Nanobody design against a Burkholderiaceae VF_A0006 family protein

A methionine in a loop between two helices was the most distinctive residue of the site on this target, a VF_A0006 family four-cysteine protein from Burkholderiaceae. An alanine and two leucines flanked it, and the neighbouring helices supplied tyrosines and charged residues. The binder was a 126-residue nanobody. All structures and effects on binding described here came from computation, not experiment.

Target sequence, possibly a single domain: MQPALADGGASYDDCMLLGLRDARNAVASDYIQRSCYALYRNSAMLLPRERAYYECILQNMPGAREQFAIMRINQICSRRGQL

Starting nanobody: QVQLVESGGGSVQAGGSLRLSCAASGNTSSVGRYGWFRQAPGKEREGVAALFLKEGAAYYADSVKGRFTVSLDNAKNTVYLQMNSLKPEDTALYYCAAQDDDSFLGPSPGDFDFYWGQGTQVTVSA

Predicted complex (target, then binder):
Amino acid sequence: MQPALADGGASYDDCMLLGLRDARNAVASDYIQRSCYALYRNSAMLLPRERAYYECILQNMPGAREQFAIMRINQICSRRGQL
Amino acid sequence: QVQLVESGGGSVQAGGSLRLSCAASGNTSSVGRYGWFRQAPGKEREGVAALFLKEGAAYYADSVKGRFTVSLDNAKNTVYLQMNSLKPEDTALYYCAAQDDDSFLGPSPGDFDFYWGQGTQVTVSA
């Protein structure tokens, strides 16, 4: 499932609804929104390593509450994306 | 601001070739990637090719791999899409897009800047 050049508004909305369902922290929500946008509205313009970063964020950032946890999740995902 | 103007569209028979041009002007030094998109009637816009300037890499939709090539002429600030072995299903309005070279996260929500051209029509007859 690598439709890197596909783009769709409905998929973005679904990503946002899923990712923000357990929202507890605005900073975490910002990471989630950026990731949904990158993957579903900017997908054609992403490198494979950037895609890996955003996918990691969407898998791990939902529900994060503490700034320390959010920063650590971002750091780990950044390494995974070789950023 | 970046302005993009496409040209080179037209009608060709299946199997033919066309080269689309996208002349970029304005503050182009901030652009990190260019893309070509297309939209057929009744379909959603889809990405066709992308050129990443820092990495020197190009990526293509599976439906066009081996047939289309994206390139940049830095001296002319012009992005090209060479389209070979055209098929009727390639018929679409083709758009050039540019995106600034931001951090790995990109701009904040609501700050994403895609620059778009007006589009150029490609029609491929059987």
């Amino acid at each position: 499932m690598q439709p890197a050049l596909a783009d769709g508004g409905a998929s973005y909305d679904d990503c946002m609804l899923l990712g923000l369902r357990d929202a507890r922290n605005a900073v975490a929500s910002d990471y989630i929104q950026r990731s949904c946008y990158a993957l579903y509205r900017n997908s054609a313009m992403l490198l494979p390593r950037e895609r890996a970063y955003y996918e990691c964020i969407l898998q791990n950032m939902p529900g994060a509450r503490e700034q320390f946890a959010i920063m650590r999740i971002n750091q780990i995902c950044s390494r995974r994306g070789q950023l | 601001q970046v302005q993009l103007v496409e040209s080179g569209g037209g009608s060709v028979q299946a199997g033919g070739s066309l080269r689309l041009s996208c002349a970029a002007s304005g503050n182009t030094s901030s652009v990190g990637r260019y893309g070509w998109f297309r939209q057929a009637p009744g379909k959603e816009r889809e990405g066709v090719a992308a050129l990443f300037l820092k990495e020197g890499a190009a990526y293509y939709a599976d439906s066009v791999k081996g047939r289309f090539t994206v390139s940049l002429d830095n001296a002319k600030n012009t992005v090209y899409l060479q389209m070979n072995s055209l098929k009727p299903e390639d018929t679409a309005l083709y758009y050039c897009a540019a995106q600034d070279d931001d951090s790995f996260l990109g701009p904040s929500p609501g700050d994403f800047d895609f620059y778009w051209g007006q589009g150029t029509q490609v029609t491929v007859s059987a």

Numbering is sequential along each chain and follows no antibody scheme. In the starting model, the binder's Arg33, Phe37, Phe52 and Phe114 gathered around the target's Met45, while CDR3 reached the target's Arg34, Tyr37 and Tyr54. Each candidate was made from the best design so far, called the working design, and compared with it.

S108R and F114P, both in CDR3, made the modelled interaction stronger. Binder Ser108 had grazed target Arg34, and the arginine lightly touched target Asp30 as well. Proline gave up the phenylalanine's packing on target Asn42 and Met45, only brushing Asn42, while binder Pro109 gained packing and Asp113 a hydrogen bond with target Tyr37. The loop may have settled better against that helix, but neither mutation could be credited alone. Both entered the working design.

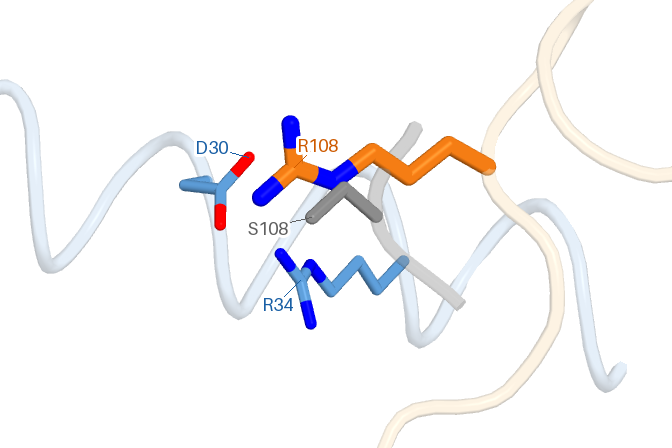
S108R near target Asp30 and Arg34, with the old binder laid onto the new pose, the old side chain gray, the new one orange and target residues blue. Here and below, any dashes link polar atoms that lie close in one sampled model; a bond that most other predictions lack is treated as absent in the text.

R33W in CDR1 with F104M in CDR3 gave a large predicted loss. Binder Arg33 had packed on target Met45, hydrogen-bonded to its backbone and formed a salt bridge with target Glu50, while binder Phe104 had rested on target Leu83. The candidate could not be placed reliably on the target. Tryptophan cannot form a salt bridge, although either mutation could have been responsible.

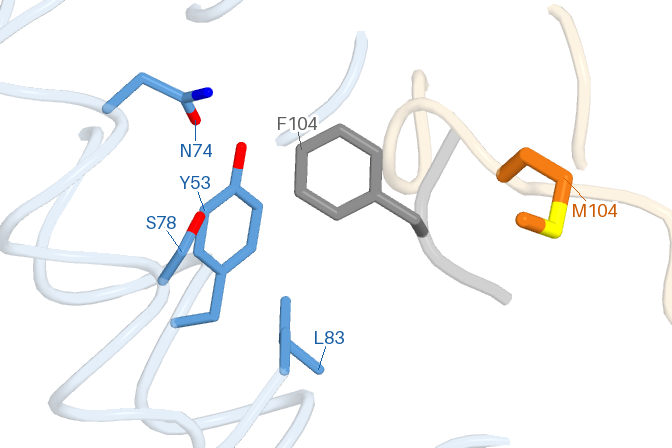
F104M with target Tyr53, Asn74, Ser78 and Leu83, the candidate laid onto the earlier design's pose.

F52L in CDR2 was expected to reduce affinity sharply. Binder Phe52 had lain across target Met45, Leu46 and Leu47, and with leucine the binding mode became uncertain. Hydrophobicity alone seemed insufficient, perhaps because a smaller, branched side chain could not cover the loop as a flat ring did.

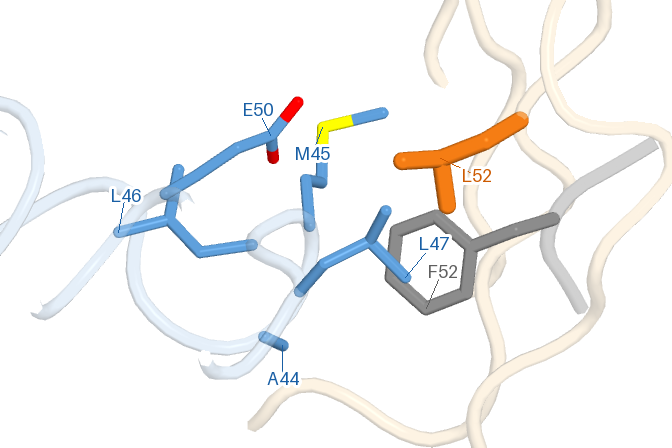
F52L beside target Ala44, Met45, Leu46, Leu47 and Glu50.

With G35D in CDR1, the predicted effect was strongly negative. Binder Gly35 had just reached target Met45, and the aspartate candidate had no dependable pose. The glycine probably left room for the methionine, whereas aspartate would have put both bulk and charge beside it.

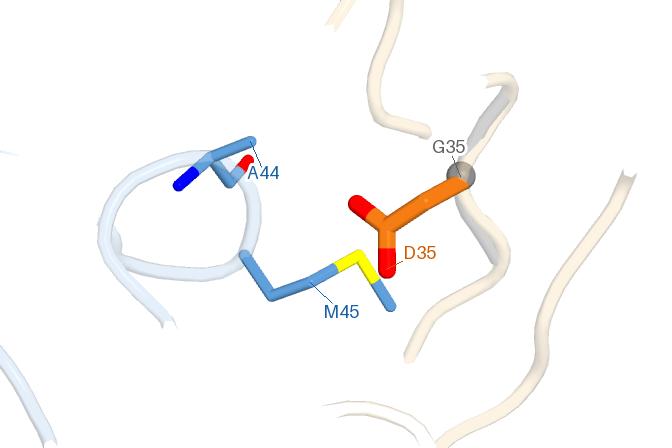
G35D near target Ala44 and Met45, the candidate laid onto the earlier design's pose.

R33Q made the modelled interaction much weaker. The binder arginine's contacts with target Met45 and Glu50 gave way to an unresolved binding mode. Glutamine can donate hydrogen bonds but is shorter and neutral, which suggested that arginine's reach, its charge or both mattered here.

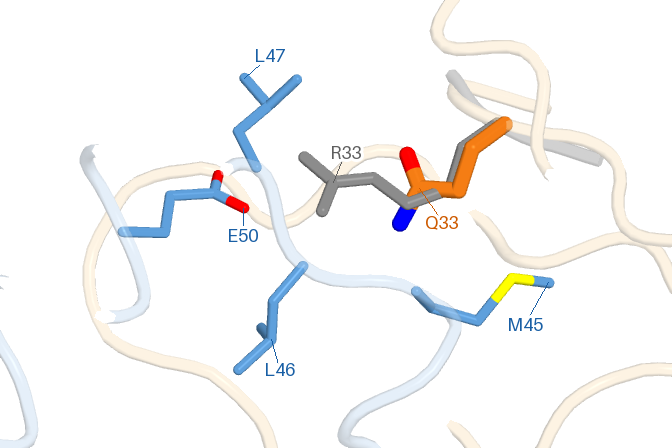
R33Q beside target Met45, Leu46, Leu47 and Glu50.

L105I in CDR3 left predicted affinity about the same. Binder Leu105 had made a backbone hydrogen bond to target Arg34, while isoleucine held no lasting contact. Binder Gln99 picked up packing on target Met45, possibly offsetting that loss. The working design kept leucine.

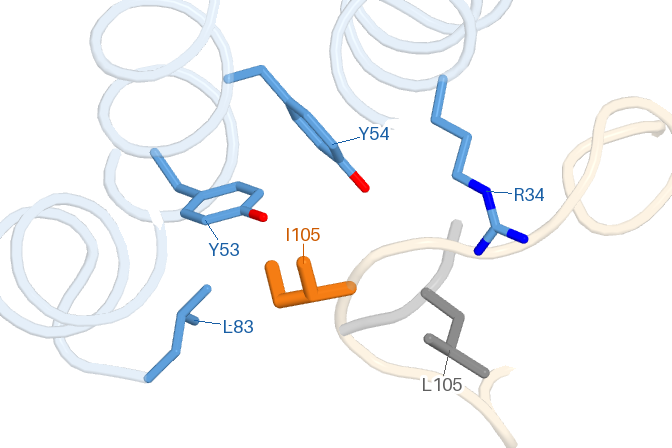
L105I with target Arg34, Tyr53, Tyr54 and Leu83.

F52N brought a large predicted loss. The binder ring that had covered target Met45, Leu46 and Leu47 became a small polar amide, and no convincing complex emerged. As with leucine, the likely problem was poor coverage of a broad hydrophobic patch.

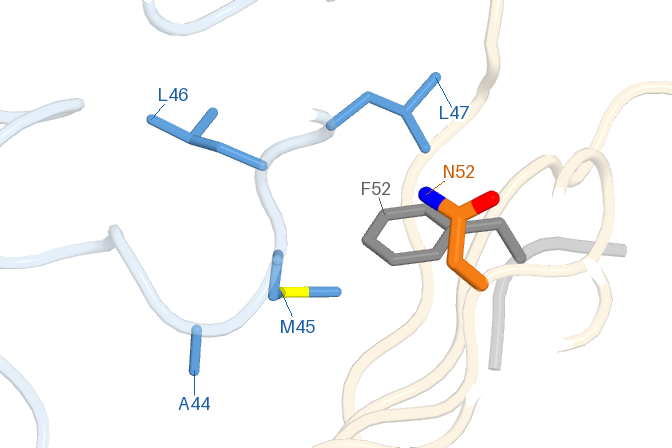
F52N beside target Ala44, Met45, Leu46 and Leu47.

The predicted effect of R33Y was strongly negative. Without the binder arginine to link target Met45 and Glu50, the pose was again uncertain. Tyrosine offered bulk and a hydrogen-bond donor but, like glutamine and tryptophan, no positive charge, which supported a role for the salt bridge.

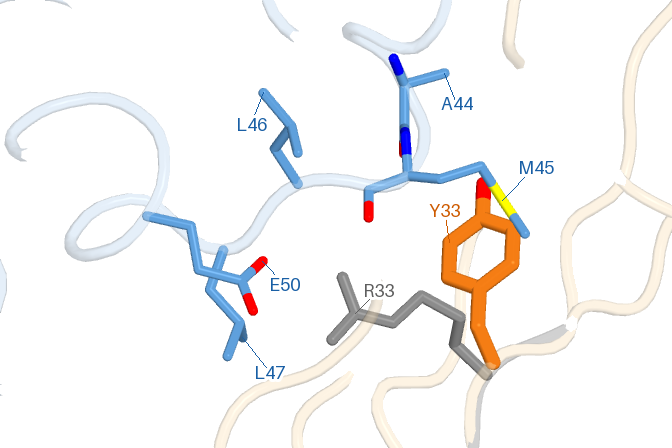
R33Y with target Ala44, Met45, Leu46, Leu47 and Glu50, the candidate laid onto the earlier design's pose.

A50I in CDR2 was expected to reduce affinity. Binder Ala50 had only grazed target Ala44, whereas isoleucine packed on both Ala44 and Met45, and binder Gln99 also met Met45. The added contacts did not account for the result, though a branched side chain may have crowded the loop. Alanine was retained.

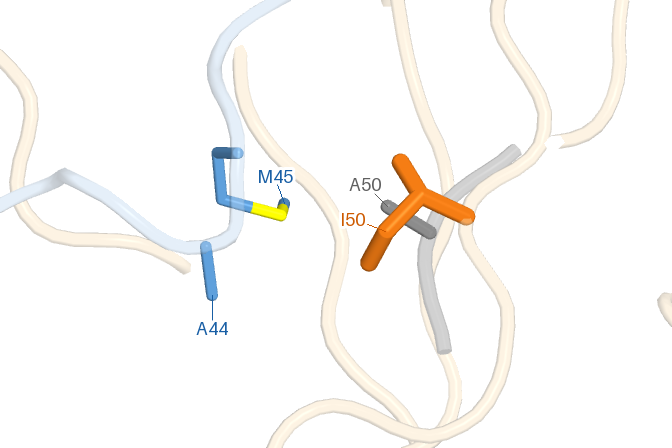
A50I next to target Ala44 and Met45.

R108I had an essentially neutral predicted effect. The binder arginine's light contacts with target Asp30 and Arg34 disappeared, and isoleucine made no stable ones. Binder Phe112 gained packing on target Arg34 as binder Pro109 lost it on target Tyr37. The charge at this position appeared to contribute little, but arginine stayed in the working design.

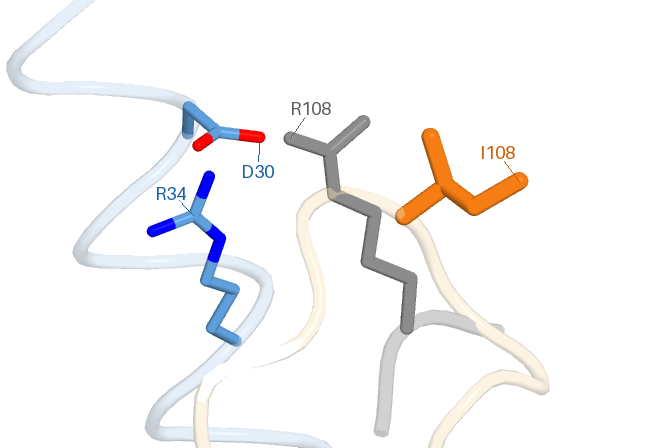
R108I near target Asp30 and Arg34.

P107I in CDR3 produced no clear predicted gain or loss. Binder Pro107 had lacked a persistent contact, and isoleucine merely brushed target Arg34, while binder Gln99 packed on target Met45. The new side chain probably buried too little surface to matter, and it was not adopted.

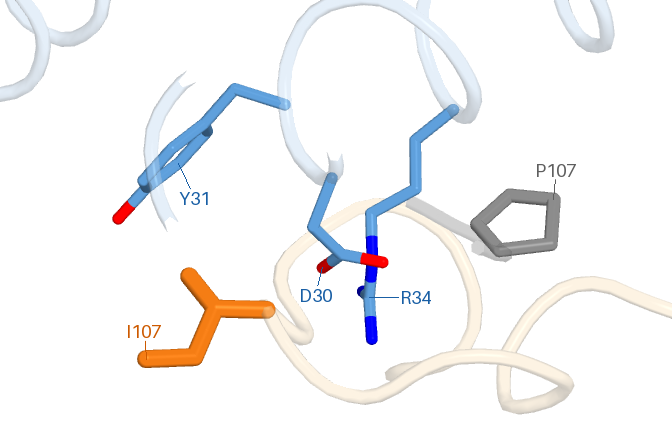
P107I with target Asp30, Tyr31 and Arg34, the old binder laid onto the new pose.

Together, Y34F, F52Y and G106Q made the modelled interaction far weaker. Binder Tyr34 had skimmed target Met45, binder Phe52 had covered the hydrophobic loop, and binder Gly106 had held no regular contact. No trustworthy pose remained. An added hydroxyl at position 52 may have suited that loop poorly, but the three mutations could not be separated.

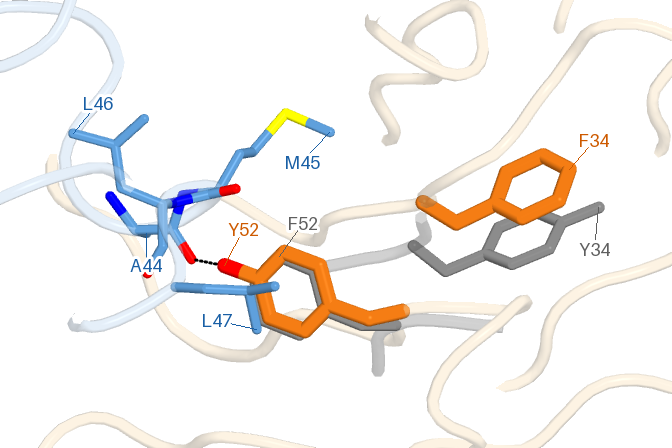
F52Y and Y34F beside target Ala44, Met45, Leu46 and Leu47.

G35D combined with A50T was expected to reduce affinity greatly. The binder's glycine and alanine had lightly touched target Met45 and Ala44, respectively, and enlarging both left the complex poorly defined. G35D had done the same alone, so this said little about threonine.

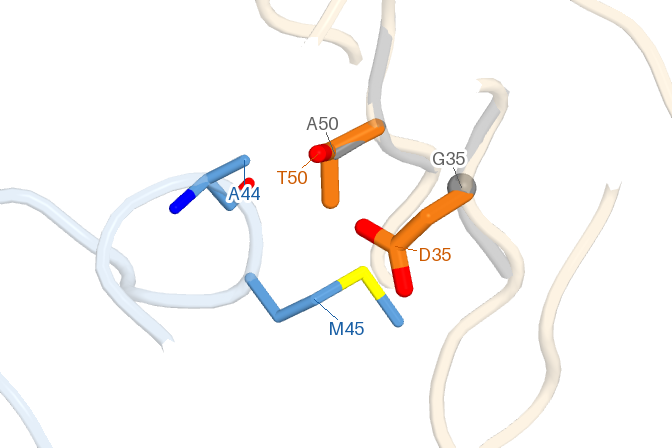
G35D and A50T near target Ala44 and Met45, the candidate laid onto the earlier design's pose.

S30R in CDR1, with G106S and D113I in CDR3, gave a predicted gain. Binder positions 30 and 106 had no sustained contact before or after, and position 113 exchanged its hydrogen bond to target Tyr37 for a light touch. The pose shifted: binder Pro107 packed on target Tyr31 and Arg34, and binder Arg108 made a backbone hydrogen bond to that arginine. Meanwhile binder Tyr59 left target Pro48, and binder Pro109 left target Gln33 and Tyr37. The benefit may have come from this reseating, with no single mutation isolated. All three were carried forward.

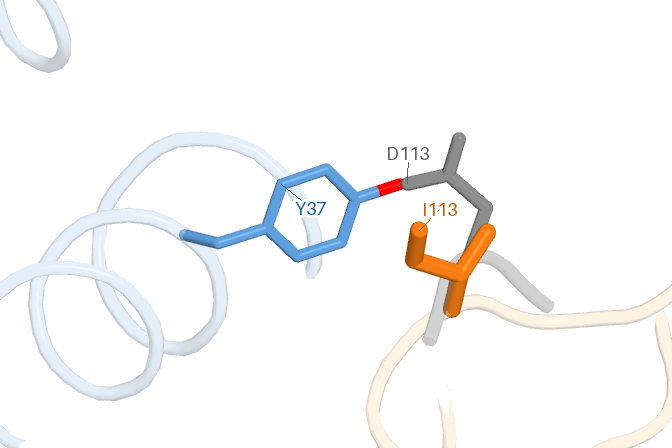
D113I beside target Tyr37, with the old binder laid onto the new pose.

P109L in CDR3 was expected to enhance affinity. In the shifted pose binder Pro109 had no settled contact, whereas leucine packed on target Tyr37, plausibly because its longer hydrophobic side chain could reach the ring. Binder Ala97 gained packing on target Met45, the backbone hydrogen bond to target Arg34 passed from binder Arg108 to Ser106, and binder Pro107 moved from target Arg34 to Asp30. Leucine joined the working design.

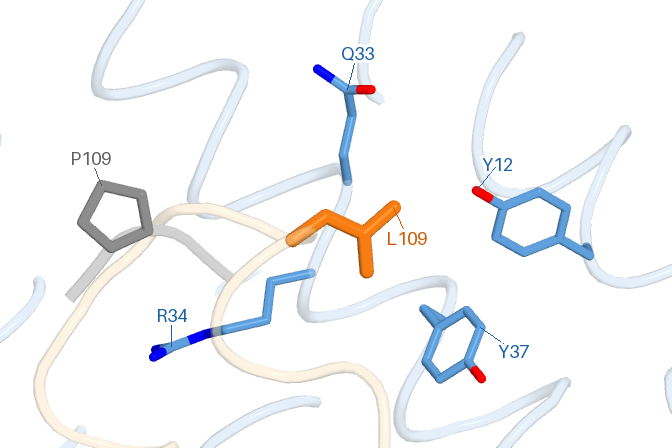
P109L among target Tyr12, Gln33, Arg34 and Tyr37.

With Y34L and S106T, the modelled interaction became weaker. Binder position 34 still grazed target Met45, and position 106 kept its backbone hydrogen bond to target Arg34. Binder Phe104 gained a backbone hydrogen bond to target Asn74 and binder Leu109 packed on target Gln33, but binder Ala97 lost its packing on target Met45. A looser fit around the methionine was one possible cause. Neither mutation was tested alone, and neither was kept.

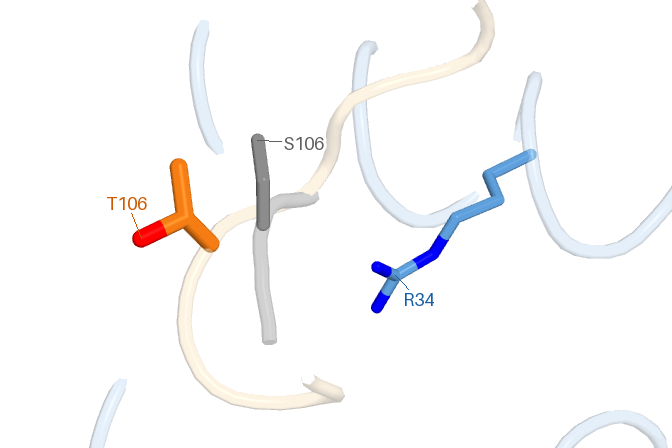
S106T beside target Arg34.

For A58T in CDR2, the predicted effect was positive. Neither alanine nor threonine stayed in contact with the target. Neighbouring binder Tyr59 gained packing on target Ala44 and binder Phe104 on target Leu46, while binder Pro107 lost target Asp30. Any benefit was presumably indirect, perhaps through the positioning of CDR2. The mutation was retained.

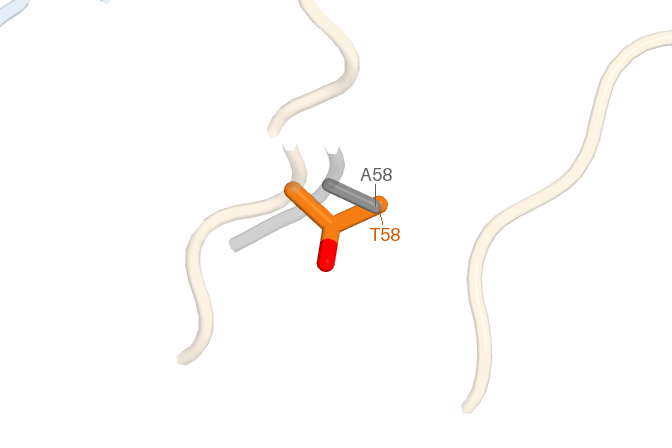
A58T, with no target residue close enough to be drawn.

That candidate was the best overall, carrying S30R, A58T, G106S, S108R, P109L, D113I and F114P. Its interface was confidently modelled, and its predicted binding was far stronger than that of the starting nanobody.

Final nanobody: QVQLVESGGGSVQAGGSLRLSCAASGNTSRVGRYGWFRQAPGKEREGVAALFLKEGATYYADSVKGRFTVSLDNAKNTVYLQMNSLKPEDTALYYCAAQDDDSFLSPRLGDFIPYWGQGTQVTVSA

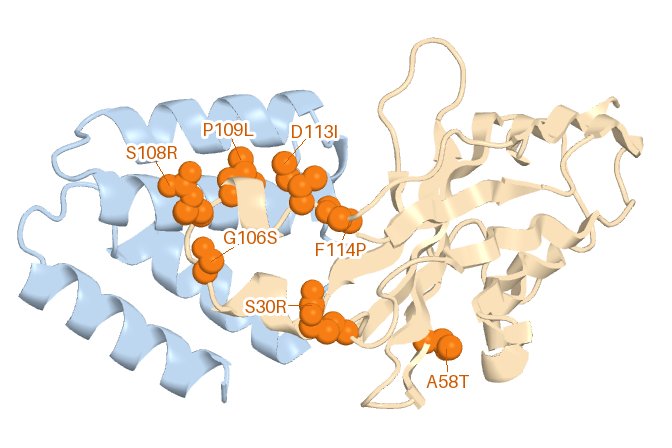
The whole final complex, with the target pale blue, the binder pale orange and side chains that differ from the start as orange spheres.

The predictions favored a binder that enclosed the target's Met45 loop. Binder Arg33 supplied a long, positive side chain for the Met45 backbone and target Glu50, and binder Phe52 laid a nonpolar ring across target Met45, Leu46 and Leu47. Small residues were preferred at binder positions 35 and 50. Binder Phe37, Ala97 and Gln99 completed the packing around the methionine, and binder Glu55 paired with target Arg49, although these positions were never varied.

Along the adjacent helix, the models favored hydrophobic CDR3 residues against target Tyr37. Binder Leu109 had the most direct support, with Phe112, Ile113 and Pro114 packing alongside it. Target Arg34 was held by backbone hydrogen bonds from binder Phe104 and Ser106, while binder positions 105, 107 and 108 each tolerated isoleucine without clear benefit. The changes to avoid, on these predictions, were removing the charge at binder position 33, replacing Phe52 with a smaller or more polar residue, and adding charge or bulk at positions 35 and 50 beside the methionine.